# Designing a nanobody against a Micrococcales peroxiredoxin

This site on a thioredoxin-dependent peroxiredoxin from Micrococcales mixes small hydrophobic side chains with exposed backbone and charged loops. A binder must cover the nonpolar surface while replacing the hydrogen bonds that polar groups lose when water is displaced. All structures and outcomes here come from computation, not measurement.

Target sequence: MTRLAAGDLAPALSLDGTDGPVDLAALAGRRVVIYFFPKAFSPVCTDQVCSYRDELPAITAADALVYGVSPDPLDELSRFANQFDLGHALLSDPDATTAQRWGAWGPKTVNGQAMVGLLRSTFVVGPDGTVESADYEVDGRTDAAARLAGLSAR

Starting nanobody: QVQLVESGGGLVQPGGSLRLSCAASGFTFSDYGMTWVRQAPGKGPEWIATILKSGSIYYADSTKGRFTISRDNAKNTLYLQMTSLKPEDTALYYCARLPSYNRRGRGRVYRGPGTQVTVSS

Computed backbone of the complex, before any changes:
Amino acid sequence: MTRLAAGDLAPALSLDGTDGPVDLAALAGRRVVIYFFPKAFSPVCTDQVCSYRDELPAITAADALVYGVSPDPLDELSRFANQFDLGHALLSDPDATTAQRWGAWGPKTVNGQAMVGLLRSTFVVGPDGTVESADYEVDGRTDAAARLAGLSAR
Amino acid sequence: QVQLVESGGGLVQPGGSLRLSCAASGFTFSDYGMTWVRQAPGKGPEWIATILKSGSIYYADSTKGRFTISRDNAKNTLYLQMTSLKPEDTALYYCARLPSYNRRGRGRVYRGPGTQVTVSS
Repeated sequence: MTRLAAGDLAPALSLDGTDGPVDLAALAGRRVVIYFFPKAFSPVCTDQVCSYRDELPAITAADALVYGVSPDPLDELSRFANQFDLGHALLSDPDATTAQRWGAWGPKTVNGQAMVGLLRSTFVVGPDGTVESADYEVDGRTDAAARLAGLSAR
Repeated sequence: QVQLVESGGGLVQPGGSLRLSCAASGFTFSDYGMTWVRQAPGKGPEWIATILKSGSIYYADSTKGRFTISRDNAKNTLYLQMTSLKPEDTALYYCARLPSYNRRGRGRVYRGPGTQVTVSS
């Protein structure tokens, strides 16, 4: 549960997705945006996935791929993606094992209550498989624009 | 139907060489970047090398200088030339096609079943 930093090798990610299976190791050569979100259909997570949907053409023009990851079951993620007409795949991490490997699991405060769970986190993995950025305090409403701004500075 | 089929694996002594091939069908090969990945027993997948449709090439540090990725678009074939093989190179090697959001199956990673490479004295 060690947090990642820029320059670290990206941990393994191999998950079932709404478009079929995805293996991060096979995506090297492309820049990959990976965002972890806690729960399909919640208001903030809905804003986040819709923002990535809306920015996807610009992110694609910047030669990057986008995947959202959540502990939800694949059938729930498929319903979520279909309802909001997402252009990118969502990946199911039902044991949160991948989130834990990426340090996206830990203490947080929800409605004034301390708990342990998935941390809304976004990573950019470069073409060589290294982390270019890791953000563990992501605002779901602004995340996609922030990633696009970082991709455009290249 | 997207299909990727690897060949050329086998048993080789340390210091030896092998050339892996990945035959592609069911898509326009030249429109896609291609990747080699390996998976050793009890380990996660490890990226080896990528060749983009532009011709740009990237290598993992662990195999840089020993392995060479190439493609022949006329034959719809991806290659991995492996030299100076070590016991730690023992793994199942598979090729994968990079996704494209302009195509059906937009986020999916297509891979082949793999070809086994075993480096042993």

Residues are numbered sequentially along each chain, without an antibody numbering scheme. Initially, the nanobody's framework and first two binding loops, CDR1 and CDR2, lie mainly along target Asp23 to Gly29, while CDR3 reaches target Asp19, Leu27 and Leu65. Each variant is made from the current lead, beginning with this design, and compared with it.

1. Leu52Val, Arg108Thr and Val109Asn come together. In CDR2, Leu52 grazes target Gly29. In CDR3, Arg108 lies along target Asp19 to Pro21, while Val109 touches target Val22 and Leu27 and shares a backbone hydrogen bond with Pro21. Predicted binding is greatly reduced. No reliable binding arrangement emerges; lost CDR3 packing is a plausible cause, but the edits cannot be separated.

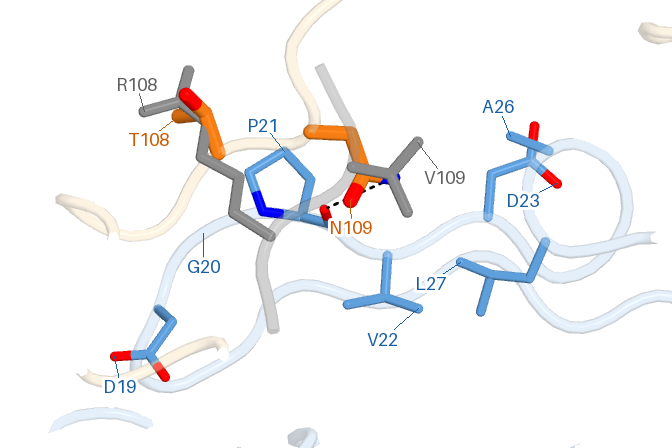
Arg108Thr and Val109Asn near target Asp19, Pro21, Val22 and Leu27, with old side chains in gray, new ones in orange and target residues in blue. Here and below, any dashes link polar atoms that lie close in one sampled model; a bond that most other predictions lack is treated as absent in the text.

2. Leu52Lys alone replaces the leucine that grazes target Gly29. The modelled interface improves, and this variant becomes the current lead. Lys52 rests against Gly29, hydrogen-bonds to its backbone and forms a salt bridge with target Asp63. A long side chain with a positive tip probably engages polar partners that leucine cannot.

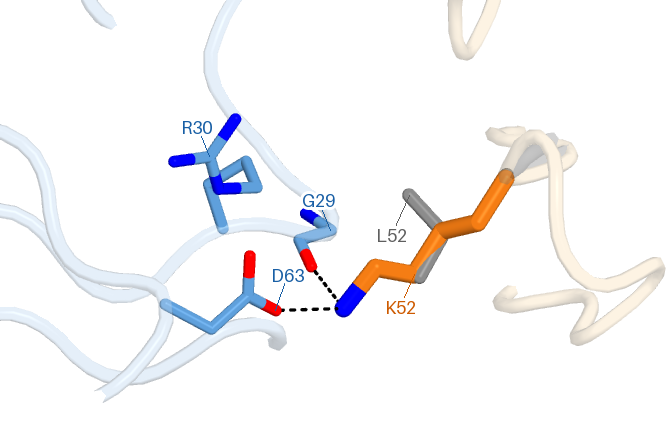
Leu52Lys with target Gly29, Arg30 and Asp63.

3. Lys52Leu, Asn102Asp and Val109Thr alter the lysine paired with target Asp63, a CDR3 asparagine without a lasting contact, and the valine against target Val22 and Leu27. The variant comes out behind in the prediction. Thr109 adds hydrogen bonds to the target backbone at Pro21 and Asp23, but Leu52 only touches Gly29, Asp102 finds no partner, and binder Gly107 loses its bond to target Asp19. Given variant 2, removing the lysine probably contributes.

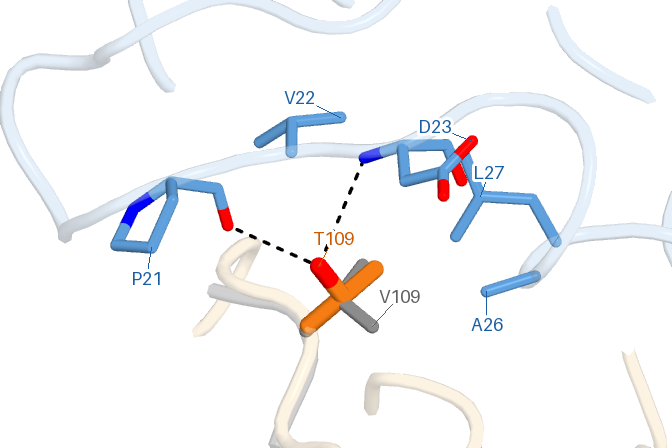
Val109Thr with target Pro21, Val22, Asp23 and Leu27.

4. Thr50Ser in CDR2 accompanies Pro99Lys and Tyr101Ile in CDR3. Thr50 hydrogen-bonds to the backbone of target Ala28, and Pro99 sits against target Leu27 and Leu65. Tyr101 touches target Leu56, Thr60, Leu65 and His88 and bonds to the Val66 backbone. The combination is computed to be strongly unfavorable. The nanobody has no dependable placement, possibly because a charge meets nonpolar surface just as the tyrosine's contacts disappear.

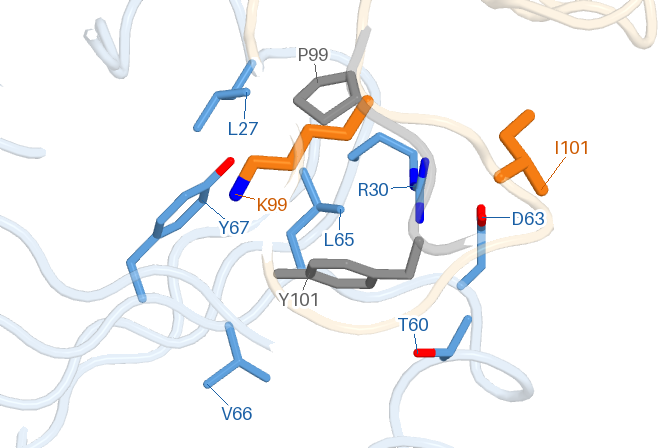
Tyr101Ile and Pro99Lys, laid onto the earlier design's pose, near target Leu27, Arg30, Leu65 and Val66.

5. Val109Ile adds one carbon to the side chain against target Val22 and Leu27. The modelled interface deteriorates sharply. The prediction settles on no clear complex, leaving no contacts to explain such a large response to a conservative edit.

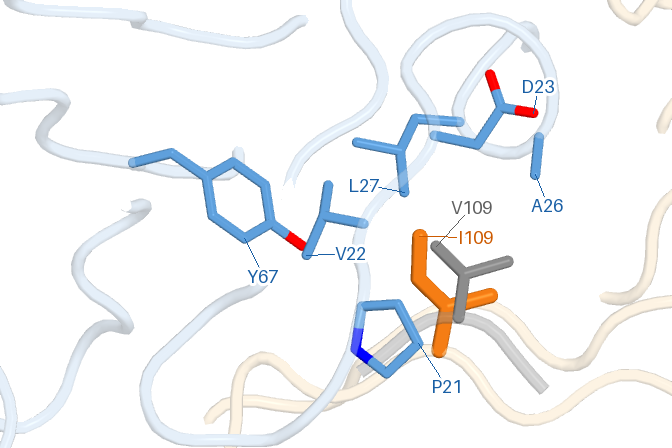
Val109Ile with target Pro21, Val22, Ala26 and Leu27.

6. Arg108Tyr puts an aromatic ring where arginine runs along target Asp19, Gly20 and Pro21. This variant falls far behind in the prediction. Its binding geometry is uncertain, but a flexible, positive side chain plausibly suits this acidic loop better than a neutral ring.

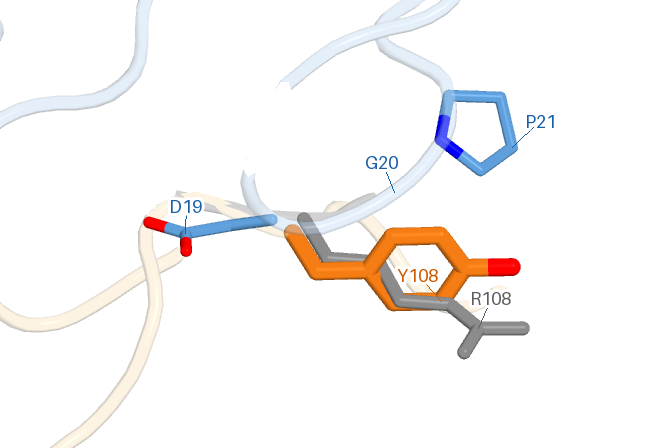
Arg108Tyr beside target Asp19, Gly20 and Pro21.

7. Ser56Thr, Gly105Asp and Val109Ile are combined. Ser56 in CDR2 has no stable contact, Gly105 in CDR3 brushes target Asp19, and Val109 meets target Pro21, Val22 and Leu27. Predicted binding is greatly improved, and all three edits enter the current lead. Ile109 adds packing against target Ala26 but loses the backbone bond to Pro21. Thr56 remains unengaged, and Asp105 lies near the like charge of Asp19. Binder Arg106 now touches target Asp19 and Gly87 and bonds to Asp19 through its backbone, while binder Thr35 and Gly107 lose hydrogen bonds. Since Val109Ile alone is unfavorable, a rearranged CDR3 may be what accommodates it; no single edit can take the credit.

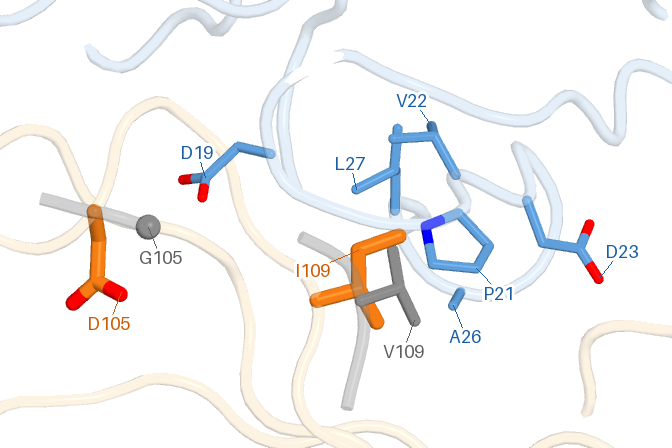
Val109Ile and Gly105Asp with target Asp19, Val22, Ala26 and Leu27.

8. Ile57Thr changes a CDR2 residue that makes no persistent contact with the target. The edit is computed to be highly unfavorable. Thr57 makes none either, yet binder Lys52 loses its hold on target Gly29, and binder Arg108 loses a salt bridge to target Asp19. Isoleucine may support the binding conformation indirectly.

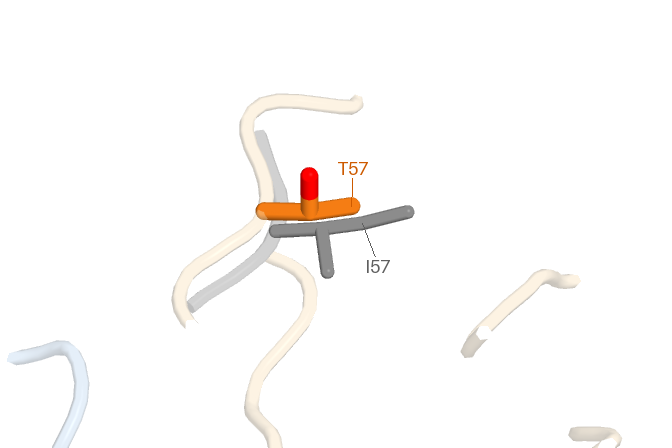
Ile57Thr, with no target residue close enough to be drawn.

9. Thr50Phe replaces the threonine that fits against target Ala28 and Gly29 and bonds to the Ala28 backbone. Predicted binding drops steeply. No convincing complex results, probably because phenylalanine lacks the hydroxyl and needs more room than this close approach allows.

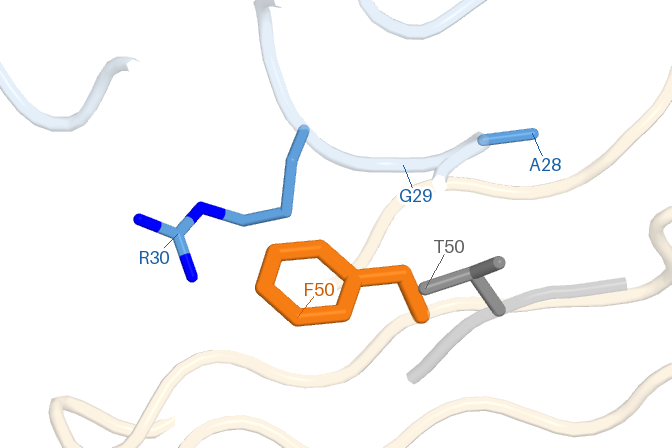
Thr50Phe beside target Ala28, Gly29 and Arg30.

10. Pro99Glu changes the proline that contacts target Leu27 and Leu65 and bonds through its backbone to target Arg30. The variant comes out far behind in the prediction, without a well-defined placement. Glutamate likely pays for bringing charge against leucines, and removing proline may also loosen CDR3.

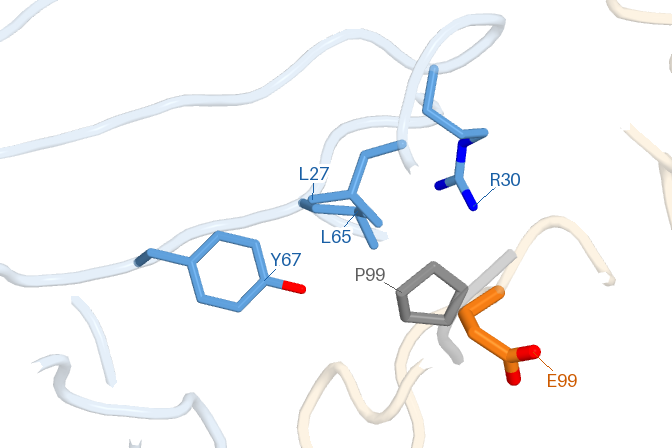
Pro99Glu with target Leu27, Arg30, Leu65 and Tyr67.

11. Lys52Leu, Asp105Arg and Ile109Val alter the lysine bound to target Gly29 and Asp63, the aspartate near target Asp19, and the isoleucine covering target Val22, Ala26 and Leu27. The modelled interface deteriorates greatly. Leu52 keeps only its packing, Val109 touches only Val22, and Arg105 merely skims target Asp19 and Gly87. Reversing the charge yields no salt bridge, and the losses at the other positions probably dominate.

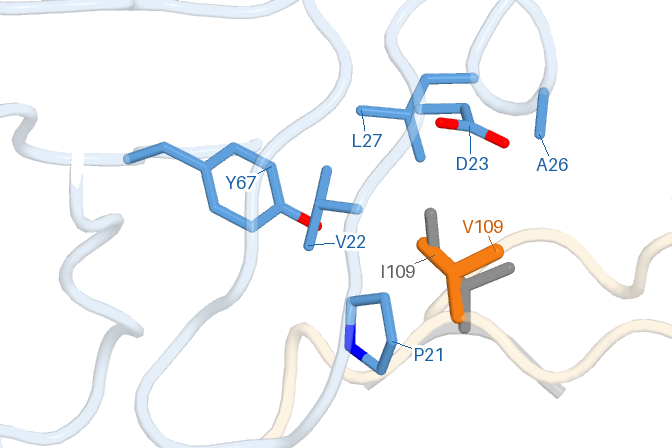
Ile109Val with target Val22, Ala26 and Leu27.

12. Thr50Asn, Tyr101Lys and Asp105Glu replace the side chains bonded to the target backbone at Ala28 and Val66, along with the aspartate near target Asp19. Together they are computed to be very unfavorable. No trustworthy arrangement is found. Exchanging a ring for a charge beside target Leu56 and Leu65 is one possible cause.

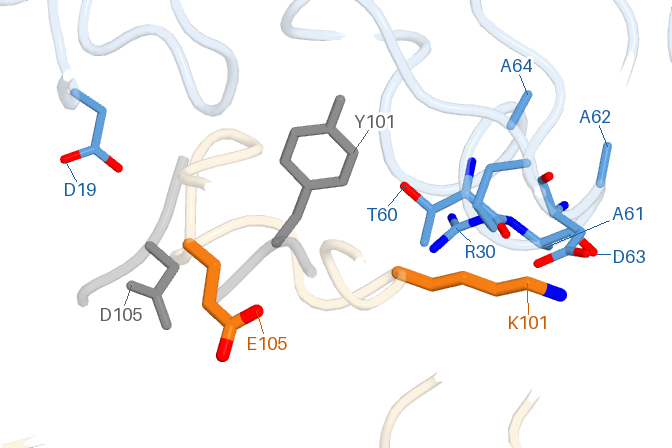
Tyr101Lys and Asp105Glu, laid onto the earlier design's pose, with target Asp19, Arg30, Thr60 and Asp63.

13. Lys53Asp reverses the charge of a CDR2 residue with no sustained target contact. The modelled interface improves greatly, making this the current lead. Asp53 has no steady partner either, so its contacts do not explain the gain. An effect on loop shape or on the charge around binder Lys52 is conceivable.

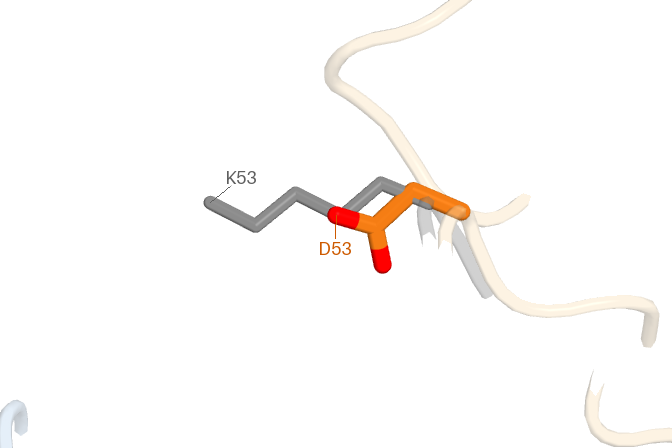
Lys53Asp, with no target residue near enough to appear.

14. Thr50Trp, Tyr101Phe and Ile109Tyr enlarge the residue against target Ala28, remove the hydroxyl bonded to target Val66, and place a ring where isoleucine meets target Val22, Asp23, Ala26 and Leu27. Predicted binding is severely reduced. The complex is left unresolved; crowding and lost hydrogen bonds could both contribute.

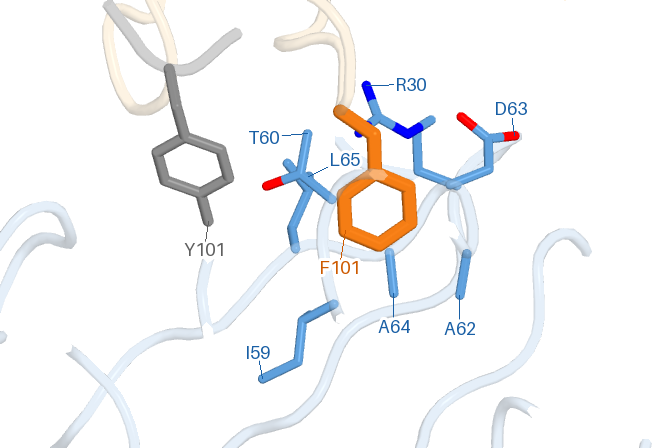
Tyr101Phe, laid onto the earlier design's pose, near target Arg30, Thr60 and Leu65.

15. Tyr101Asn, Arg106Pro and Ile109Leu all fall in CDR3. Tyr101 fills the patch around target Leu65, and Ile109 the patch around target Val22 and Leu27. Arg106 now touches target Asp19, Gly87 and His88, with hydrogen bonds to Asp19, Leu86 and Ala89. The prediction puts this variant far behind. Asn101 bonds to target Arg30 and touches Thr60, Pro106 keeps only glancing contacts, and Leu109 retains just target Asp23 and Ala26. Binder Arg108 also loses its salt bridge. This broad loss of CDR3 contact probably explains the result.

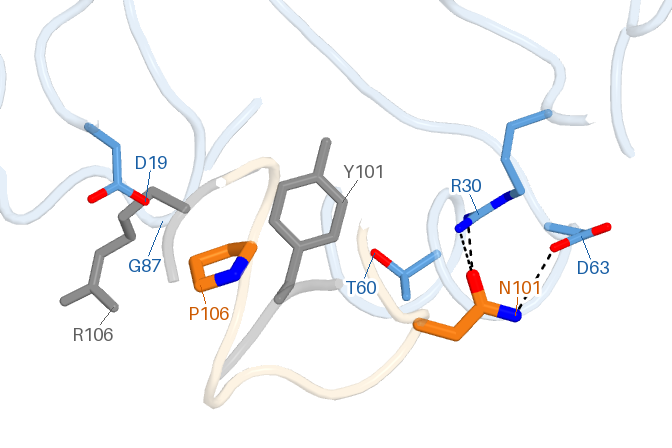
Tyr101Asn and Arg106Pro, with the old binder laid onto the new pose, near target Asp19, Arg30, Thr60 and Gly87.

The best design overall is variant 13, which carries Leu52Lys, Lys53Asp, Ser56Thr, Gly105Asp and Val109Ile. Its interface is confidently modelled, and its predicted binding is far better than that of the start.

Final sequence: QVQLVESGGGLVQPGGSLRLSCAASGFTFSDYGMTWVRQAPGKGPEWIATIKDSGTIYYADSTKGRFTISRDNAKNTLYLQMTSLKPEDTALYYCARLPSYNRRDRGRIYRGPGTQVTVSS

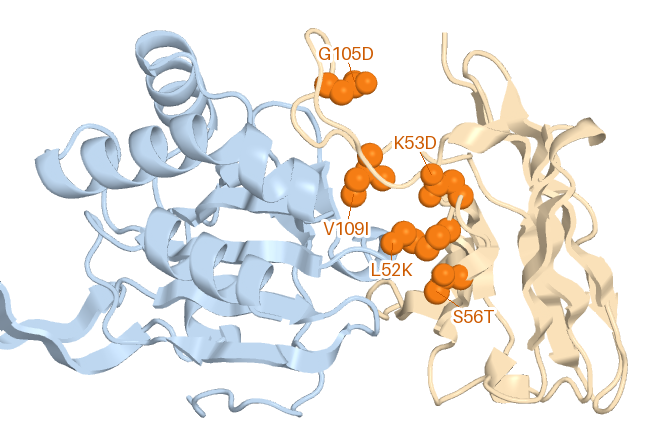
The whole final complex, with the target in pale blue, the binder in pale orange and side chains that differ from the start as orange spheres.

The predictions favor a binder that combines close nonpolar packing with hydrogen bonds to the target's backbone. In CDR2, that means small, hydroxyl-bearing Thr50 at target Ala28 and long, positive Lys52 at target Gly29 and Asp63. In CDR3, it means Pro99 and Tyr101 against the target's leucines, with Arg106 and Arg108 around target Asp19. Binder position 109 suits a branched hydrophobic residue, though isoleucine is favored only alongside Thr56 and Asp105. Framework residues Val37, Trp47 and Tyr94 also contact the target, but their alternatives are untested.

The predictions disfavor bulky rings at binder position 50, charge at 99 and tyrosine at 108. Every replacement of Tyr101 also falls behind, although always in company with other edits. Positions outside the contact surface matter too: the predictions favor aspartate over lysine at 53 and isoleucine over threonine at 57.